# A nanobody against an MmcQ/YjbR family protein

Our target is a DNA-binding protein of the MmcQ/YjbR family. The site we are looking at is largely helical, with many acidic side chains, some basic and hydrophobic ones, and loops alongside.

Here is the target: MVAVTVIDAEEVRRIALSLPQTVEKEAWSMPTFRVAGKMFVTVPDDQTSFAVRCPRYERTELIAAEPEKFWVPPHEASSAWVRVRLSALEDLDELRDILVDSWRQAAPDRLVEAFPTPEPGTGTDTGTGTEKD

And here is our starting nanobody: QVQLQESGGGLVQPGGSLRLSCAASGFTFSKTRMSWVRQAPGEGREWVSSIGQDGNLKFYAKSVKGRFTIARDNVKNTLYLLMDSLKSDDTAVYYCAKYSSGDDGGIDSWGQGTQVTVSS

Folding the sequences together gives this model.
């Protein structure tokens, strides 16, 4: 039997809160997740998507490459954030990678330095394999 | 004092493979989002791929997805682009690019580039 893993807003919350010194605060009647007072994830009301930090120049390219996954509402165009559709994610590892990347953009240097990064050349090298870091 | 030095380019036949490397210094590489950008003669710069700080989050332009693989080695401060199934449209100078550590997330530094030429 294969366990079906649901990629939904509850998993966004669970993974975000697993990151060092992350706290949840409600803002605009929706959950936001913060480290050292800086938001790095929000979950909009319909809970079909979430938003993470993303450089504006890269966001344009991501949307062009994967419009089913990435988007930005017009009122957020001046921000350095991108919306991600939960239904377009392949697995929880992808979700975690996106959330960790946003957390690293917001977190103080000391927390980022203490947070483990994959070691190159370990048994987890993914150059041709399918395992993840 | 930021230095980015690309290498590994060359002349290759269509369908061939190349591995590009970029040696980085003058900044904290392991805390920096990196990308590959290319420029064909007479054209503007084209984003190819980006990679997050820890090497897990990777993004690709539609034109290269499935053929190119971005990777990084944070111990050796080196960025890689593994290029397979090369096409004539991939002919360009390839640049290693550093994202700003600032809040806007722009690209603030480039290497000198390495030429990739795909011709039959």
């Amino acid at each position: 039997m294969v366990a079906v893993t649901v990629i939904d807003a509850e998993e966004v919350r669970r993974i975000a809160l697993s990151l060092p010194q992350t706290v949840e605060k409600e803002a605009w009647s929706m959950p936001t997740f913060r480290v050292a007072g800086k938001m790095f994830v929000t979950v909009p009301d319909d809970q079909t998507s979430f938003a993470v930090r993303c450089p504006r120049y890269e966001r344009t390219e991501l949307i062009a490459a994967e419009p089913e996954k990435f988007w930005v509402p017009p009122h957020e165009a001046s921000s350095a954030w991108v919306r991600v559709r939960l239904s377009a994610l392949e697995d929880l590892d992808e979700l975690r990678d996106i959330l960790v990347d946003s957390w690293r953009q917001a977190a103080p240097d000391r927390l980022v330095e203490a947070f483990p990064t994959p070691e190159p050349g370990t048994g987890t090298d993914t150059g041709t394999g399918t395992e993840k870091d | 004092q930021v230095q980015l030095q690309e290498s590994g380019g060359g002349l290759v036949q269509p369908g061939g493979s190349l591995r590009l490397s970029c040696a980085a210094s003058g900044f904290t590489f392991s805390k920096t989002r990196m990308s590959w950008v290319r420029q064909a003669p007479g054209e503007g710069r084209e984003w190819v791929s980006s990679i997050g700080q820890d090497g897990n989050l990777k993004f690709y332009a539609k034109s290269v997805k499935g053929r190119f693989t971005i990777a990084r080695d944070n111990v050796k401060n080196t960025l890689y682009l593994l290029m397979d199934s090369l096409k004539s449209d991939d002919t360009a100078v390839y640049y290693c690019a550093k994202y700003s550590s600032g809040d806007d997330g722009g690209i603030d530094s480039w290497g000198q580039g390495t030429q990739v030429t795909v011709s039959s």

Every structure and binding effect I describe is a prediction; nothing has been measured. Numbering is sequential along each chain, with no antibody scheme. Replacements are always in the nanobody, and each mutant is built from and compared with the best design so far, the incumbent.

## CDR1 and CDR3 against the helices

We begin with K31I and Y99V, which together improve predicted binding. In CDR1, I31 trades lysine's salt bridge to target E113 for packing against V112 and E113. In CDR3, V99 gives up tyrosine's contacts with target P55 and E58 and only grazes Y57. The nanobody shifts, so its S35 hydrogen-bonds to target Y57 and its W47 meets Y57 and E58. Perhaps the smaller valine makes room for this arrangement. We keep both replacements.

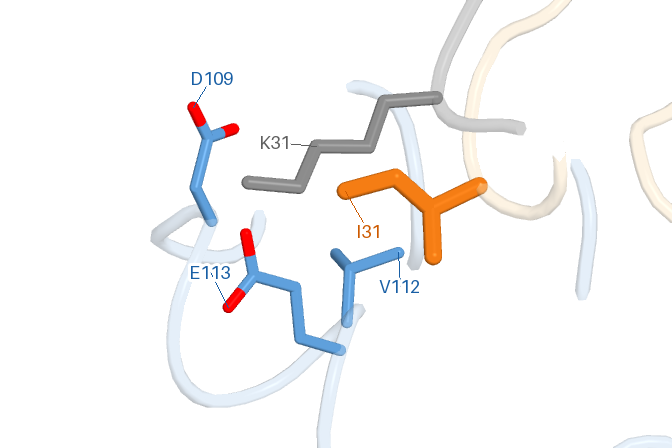
K31I is shown with the old side chain gray, the new one orange, and target D109, V112 and E113 blue. Throughout, dashed lines are the polar contacts of just the one model drawn; the text counts only contacts that most of the models share.

We check Q53A, S101T and D108T in silico, and they look like an upgrade. A53 in CDR2 retains glutamine's contact with target R104. In CDR3, T101 rests on target Q105, which serine only brushed, while position 108 still has no steady partner. The pose adjusts, bringing nanobody V99 against target Y57. I can't divide the credit, and all three go forward.

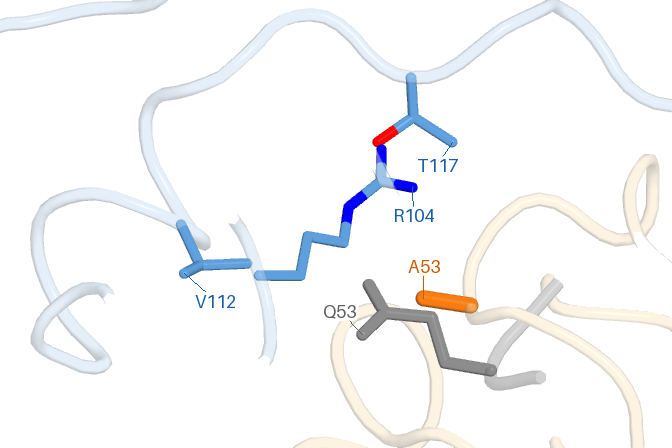
Q53A appears with target R104, V112 and T117.

## CDR2 and the neighbouring loops

If I had to sum up the prediction for T28N, S50H and A53E in a word, it'd be worse. Position 28 remains peripheral. H50 lies against target E58 without serine's hydrogen bond, and E53 puts a negative charge near target D101. The nanobody moves, breaking the bond from its S35 to target Y57. New CDR3 backbone hydrogen bonds apparently don't compensate.

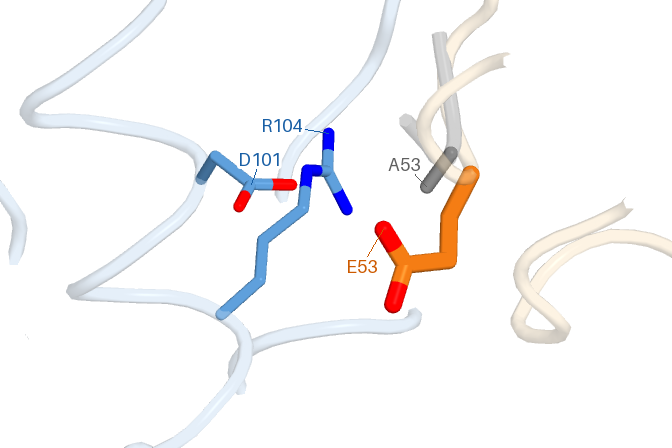
A53E appears with target D101 and R104.

F59E with D104E greatly weakens predicted binding, and no reliable pose emerges. In the incumbent, F59 covers target L62 and F70, whereas D104 in CDR3 hardly reaches target R56. I suspect the cost comes from offering a charge to a hydrophobic patch, though neither replacement is tested alone.

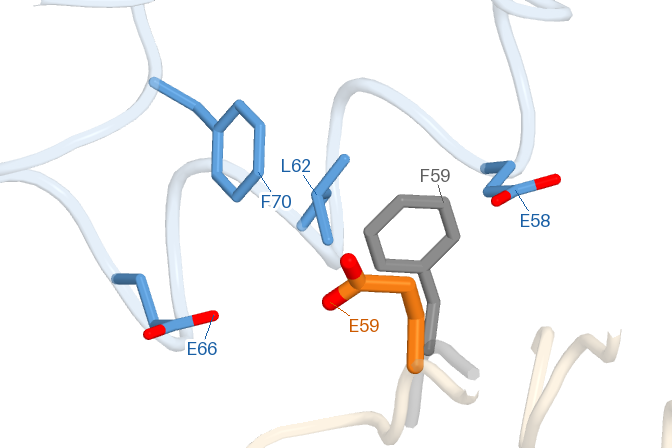
F59E is drawn with target E58, L62, E66 and F70.

Modelled together, I31K and T101N look like a wash. K31 exchanges packing on target V112 and E113 for a hydrogen bond to the F115 backbone. N101 exchanges packing on target Q105 for a hydrogen bond to D109. The polar contacts may roughly repay the lost packing, and the incumbent stays.

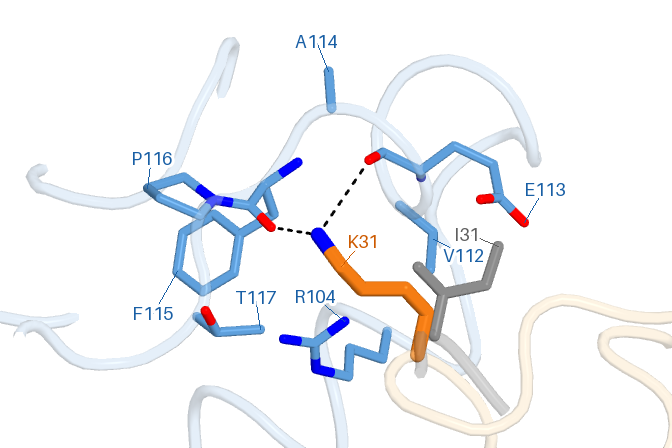
I31K is drawn with target residues including V112, E113 and F115.

For D54V, my one-word summary of the prediction is worse. The CDR2 aspartate forms a salt bridge with target R104 and touches P118; valine just leans on target T117. Removing the acid should relieve repulsion from target D97, so I infer that the bridge is worth more than that relief.

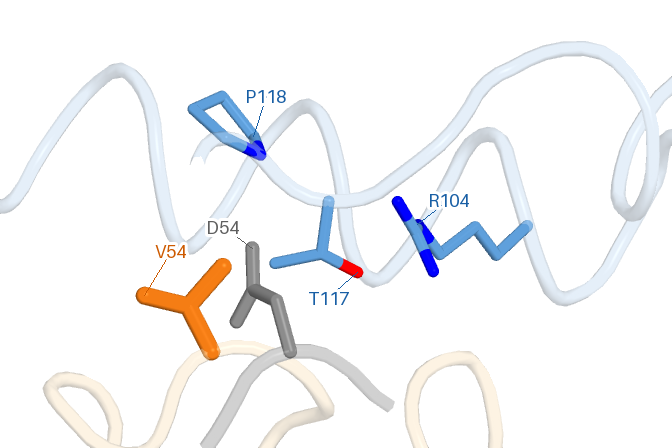
D54V appears with target R104, T117 and P118.

L57S with V99I is predicted to weaken binding. Nanobody L57 spans target D97, I98 and D101. Serine keeps the D101 contact and bonds to the D97 backbone, but loses hydrophobic I98. Nanobody I99 meets target Y57 as valine did. Nanobody F59 also leaves target F70, so thinner hydrophobic packing is a plausible cause.

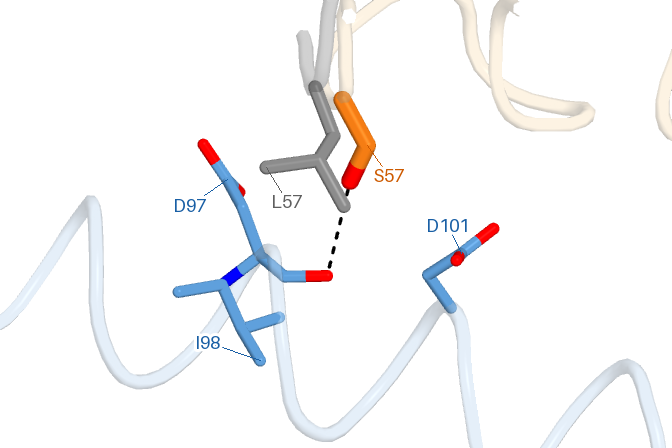
L57S is shown with target D97, I98 and D101.

## Around target E58 and R104

In silico, A53P with V99Y looks like a major downgrade. Proline touches target R104 as alanine did. The restored tyrosine reaches target P55 and hydrogen-bonds to E58, but the pose shifts and nanobody S35 loses its bond to target Y57. Bulk at 99 may be responsible, or proline may constrain CDR2 awkwardly.

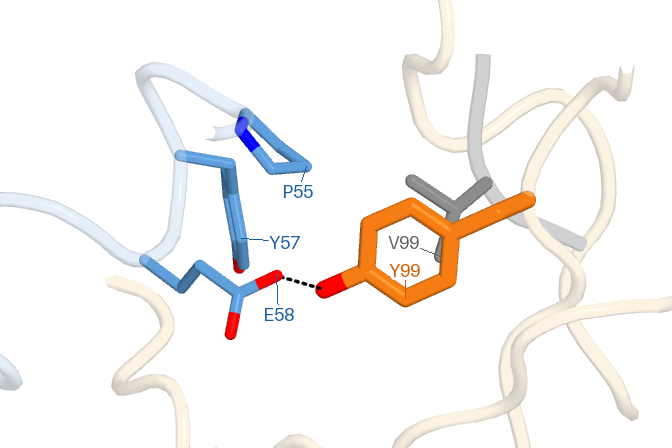
V99Y is shown with target P55, Y57 and E58.

Summing up the prediction for R33N takes two words: far worse. This CDR1 arginine lies against target P55 and forms salt bridges with both E58 and D101. Asparagine is short and neutral, presumably unable to link those acids, and the mutant has no dependable pose. Here we can assign the loss to a single replacement.

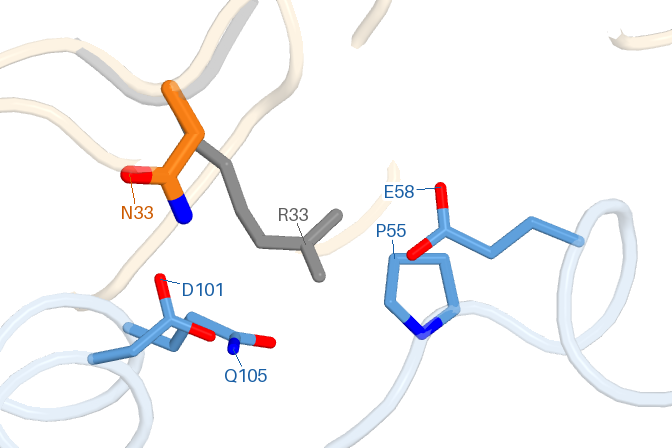
R33N is laid onto the earlier design's pose, with target P55, E58, D101 and Q105.

I31K, T101S and G102S together have essentially no effect on predicted binding. K31 loses target V112 but keeps E113 and hydrogen-bonds to T117 and the F115 backbone. S101 loosens the contact with target Q105, and position 102 contributes little contact either way. Position 31 again seems to accept either chemistry. We retain the incumbent.

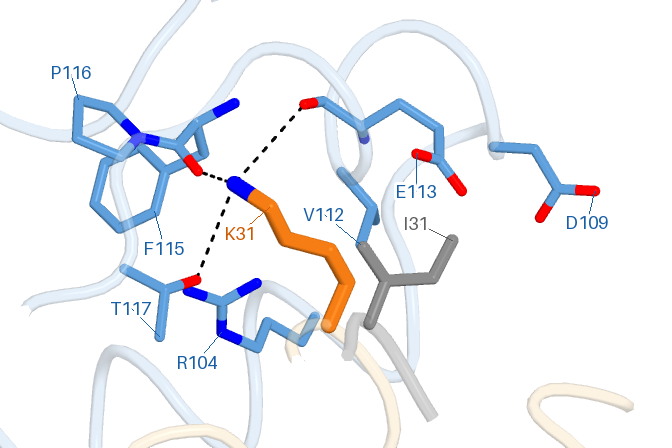
I31K appears with target residues including E113, F115 and T117.

We model I31K with D54W, and it looks like a severe downgrade. There is no trustworthy pose from which to read new contacts. Since K31 has been tolerated twice, suspicion falls on tryptophan, which puts a large neutral ring where aspartate paired with target R104.

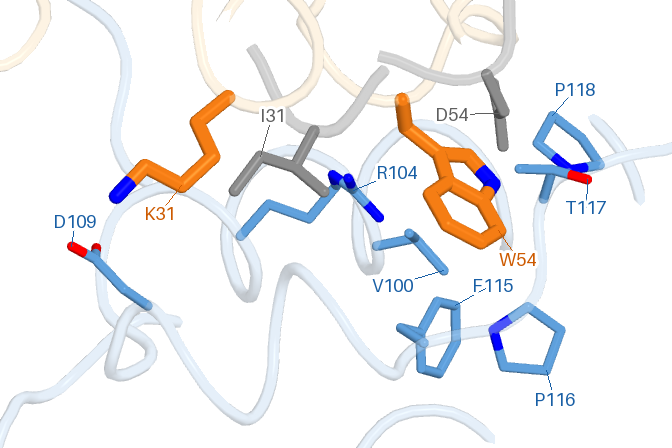
D54W and I31K appear with target residues including R104, F115 and P118.

My verdict on A53D with V99W, as computed, is much worse. D53 adds a salt bridge to target R104, and W99 spreads from target Y57 onto P55 and E58. Yet the nanobody shifts and its S35 loses the bond to target Y57. That echoes the tyrosine mutant, suggesting that a large ring at 99 disturbs the fit despite its extra contacts.

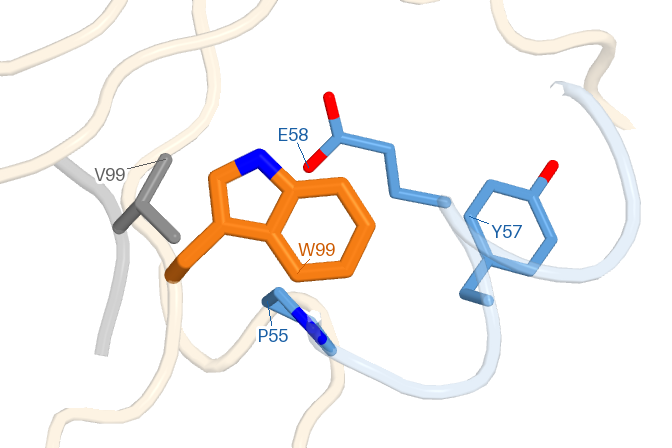
V99W is drawn with target P55, Y57 and E58.

## CDR2 beside the target's T117 loop

D54E improves predicted binding. Glutamate preserves the salt bridge to target R104 and the contact with P118, and adds packing on T117, although it remains near acidic D97. Elsewhere, nanobody D103 gains a salt bridge to target K38. The extra methylene probably gives the same charge a more useful reach. This mutant becomes the incumbent.

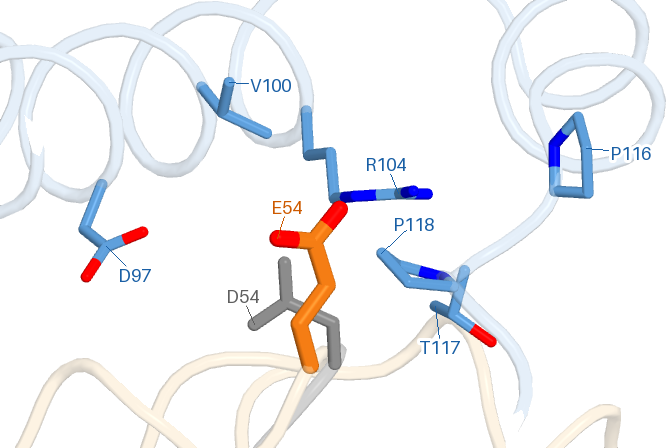
D54E is shown with target residues including D97, R104, T117 and P118.

Checked in silico, S30R with E54H looks like a downgrade. R30 hydrogen-bonds to the backbone of target E113, where serine only skimmed T117, and nanobody T101 gains a bond to target D109. H54 still rests on target T117 and P118 but loses the R104 salt bridge, which seems to outweigh those gains.

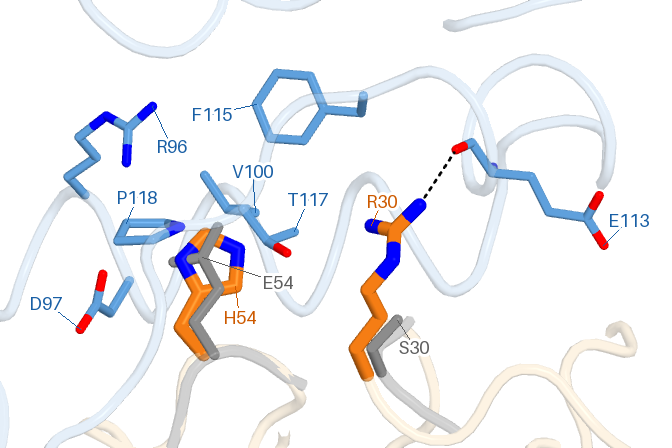
E54H and S30R are shown with target residues including E113, T117 and P118.

Put briefly, the prediction for E54L is far worse. Leucine retains target T117 but loses R104 and P118, while nanobody D103 switches its salt bridge from target K38 to R53. As with valine, hydrophobic contact appears to be a poor substitute for the acid.

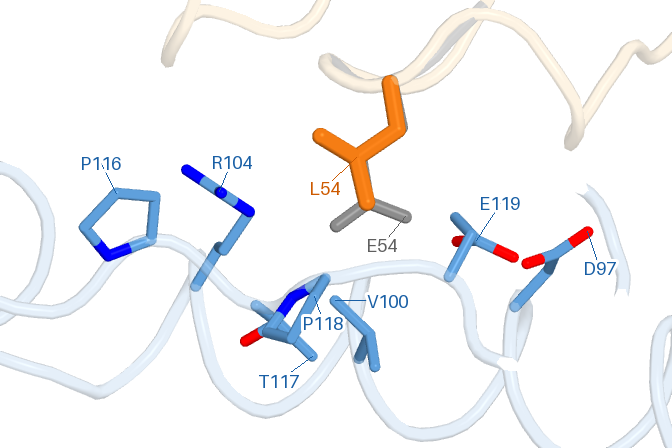
E54L is drawn with target residues including R104, T117 and P118.

## The face opposite target Y57 and E58

I31T, S50N and G106L together sharply weaken predicted binding. T31 holds target V112 but releases E113, and L106 finds no steady partner where glycine brushed target Y57. N50 still hydrogen-bonds to target E58, yet the pose shifts, and nanobody S35 and W47 lose their bonds to target Y57 and E58. Crowding at 50 is one possible explanation.

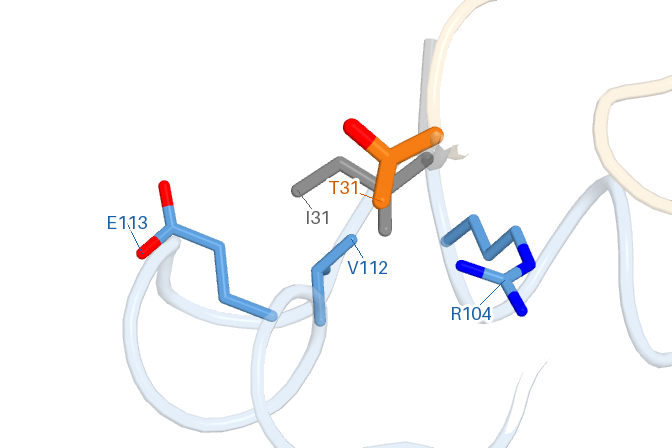
I31T appears with target R104, V112 and E113.

We model S35Q with E54L and see what looks like a large downgrade. Q35 bonds to target E58 and merely touches Y57, serine's hydrogen-bond partner, while nanobody W47 loses its own bond to E58. L54 settles on target V100 and F115 without a salt bridge. Because E54L is so costly alone, we can't judge glutamine separately.

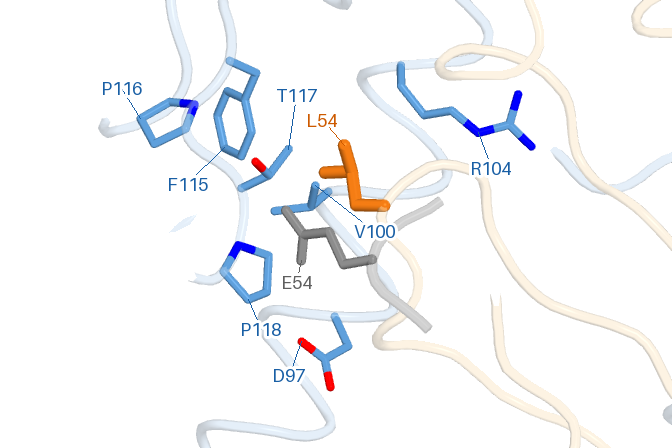
E54L appears with target residues including V100, R104 and F115.

If I had to sum up the computed result for S50Y, it'd be much worse. Tyrosine lies against target E58 and hydrogen-bonds to D101, replacing serine's bond to E58. The nanobody shifts, its S35 and W47 lose their hydrogen bonds, and its R33 loses packing on target D101. I infer that this space suits a small side chain, which also fits the histidine and asparagine mutants.

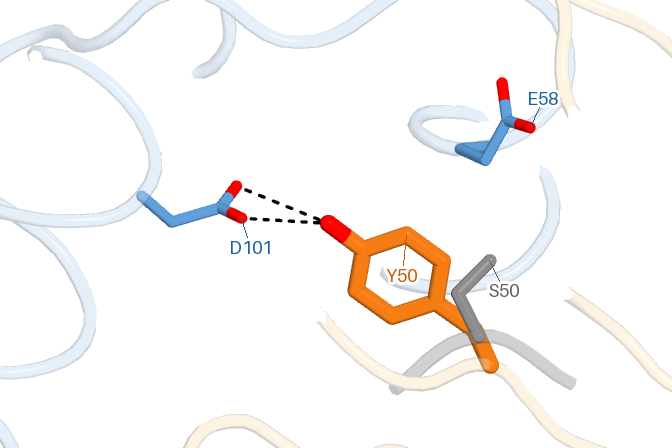
S50Y is shown with target E58 and D101.

## What this target wants

The best design carries K31I, Q53A, D54E, Y99V, S101T and D108T. It is predicted to bind far better than the start, and its interface is modelled with confidence.

Here is its sequence: QVQLQESGGGLVQPGGSLRLSCAASGFTFSITRMSWVRQAPGEGREWVSSIGAEGNLKFYAKSVKGRFTIARDNVKNTLYLLMDSLKSDDTAVYYCAKVSTGDDGGITSWGQGTQVTVSS

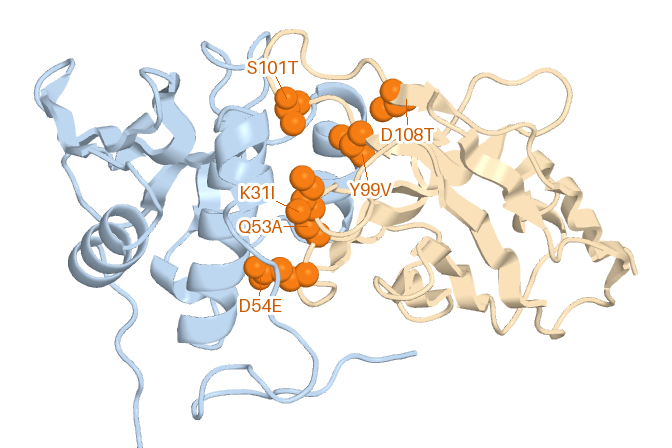
The whole final complex has the target pale blue, the nanobody pale orange, and side chains that differ from the start as orange spheres.

The predictions favor complementary charges at two nanobody positions: arginine at 33, linking target E58 and D101, and an acid at 54, preferably glutamate, paired with target R104. Single replacements support both.

They also favor a compact fit around target Y57 and E58, with the nanobody's serines at 35 and 50 supplying hydrogen bonds and its W47 packing alongside. Valine at 99 and alanine at 53 accompany that fit, while hydrophobic L57 and F59 cover target I98, L62 and F70. Evidence for those four comes from combined replacements, and W47 is never varied. Positions 31 and 101 appear more forgiving.

The predictions argue against removing either key charge, adding bulk at 50 or 99, or making 57 and 59 polar. Several mutants gain a hydrogen bond or salt bridge and still lose predicted binding, so weigh each new contact against those it displaces.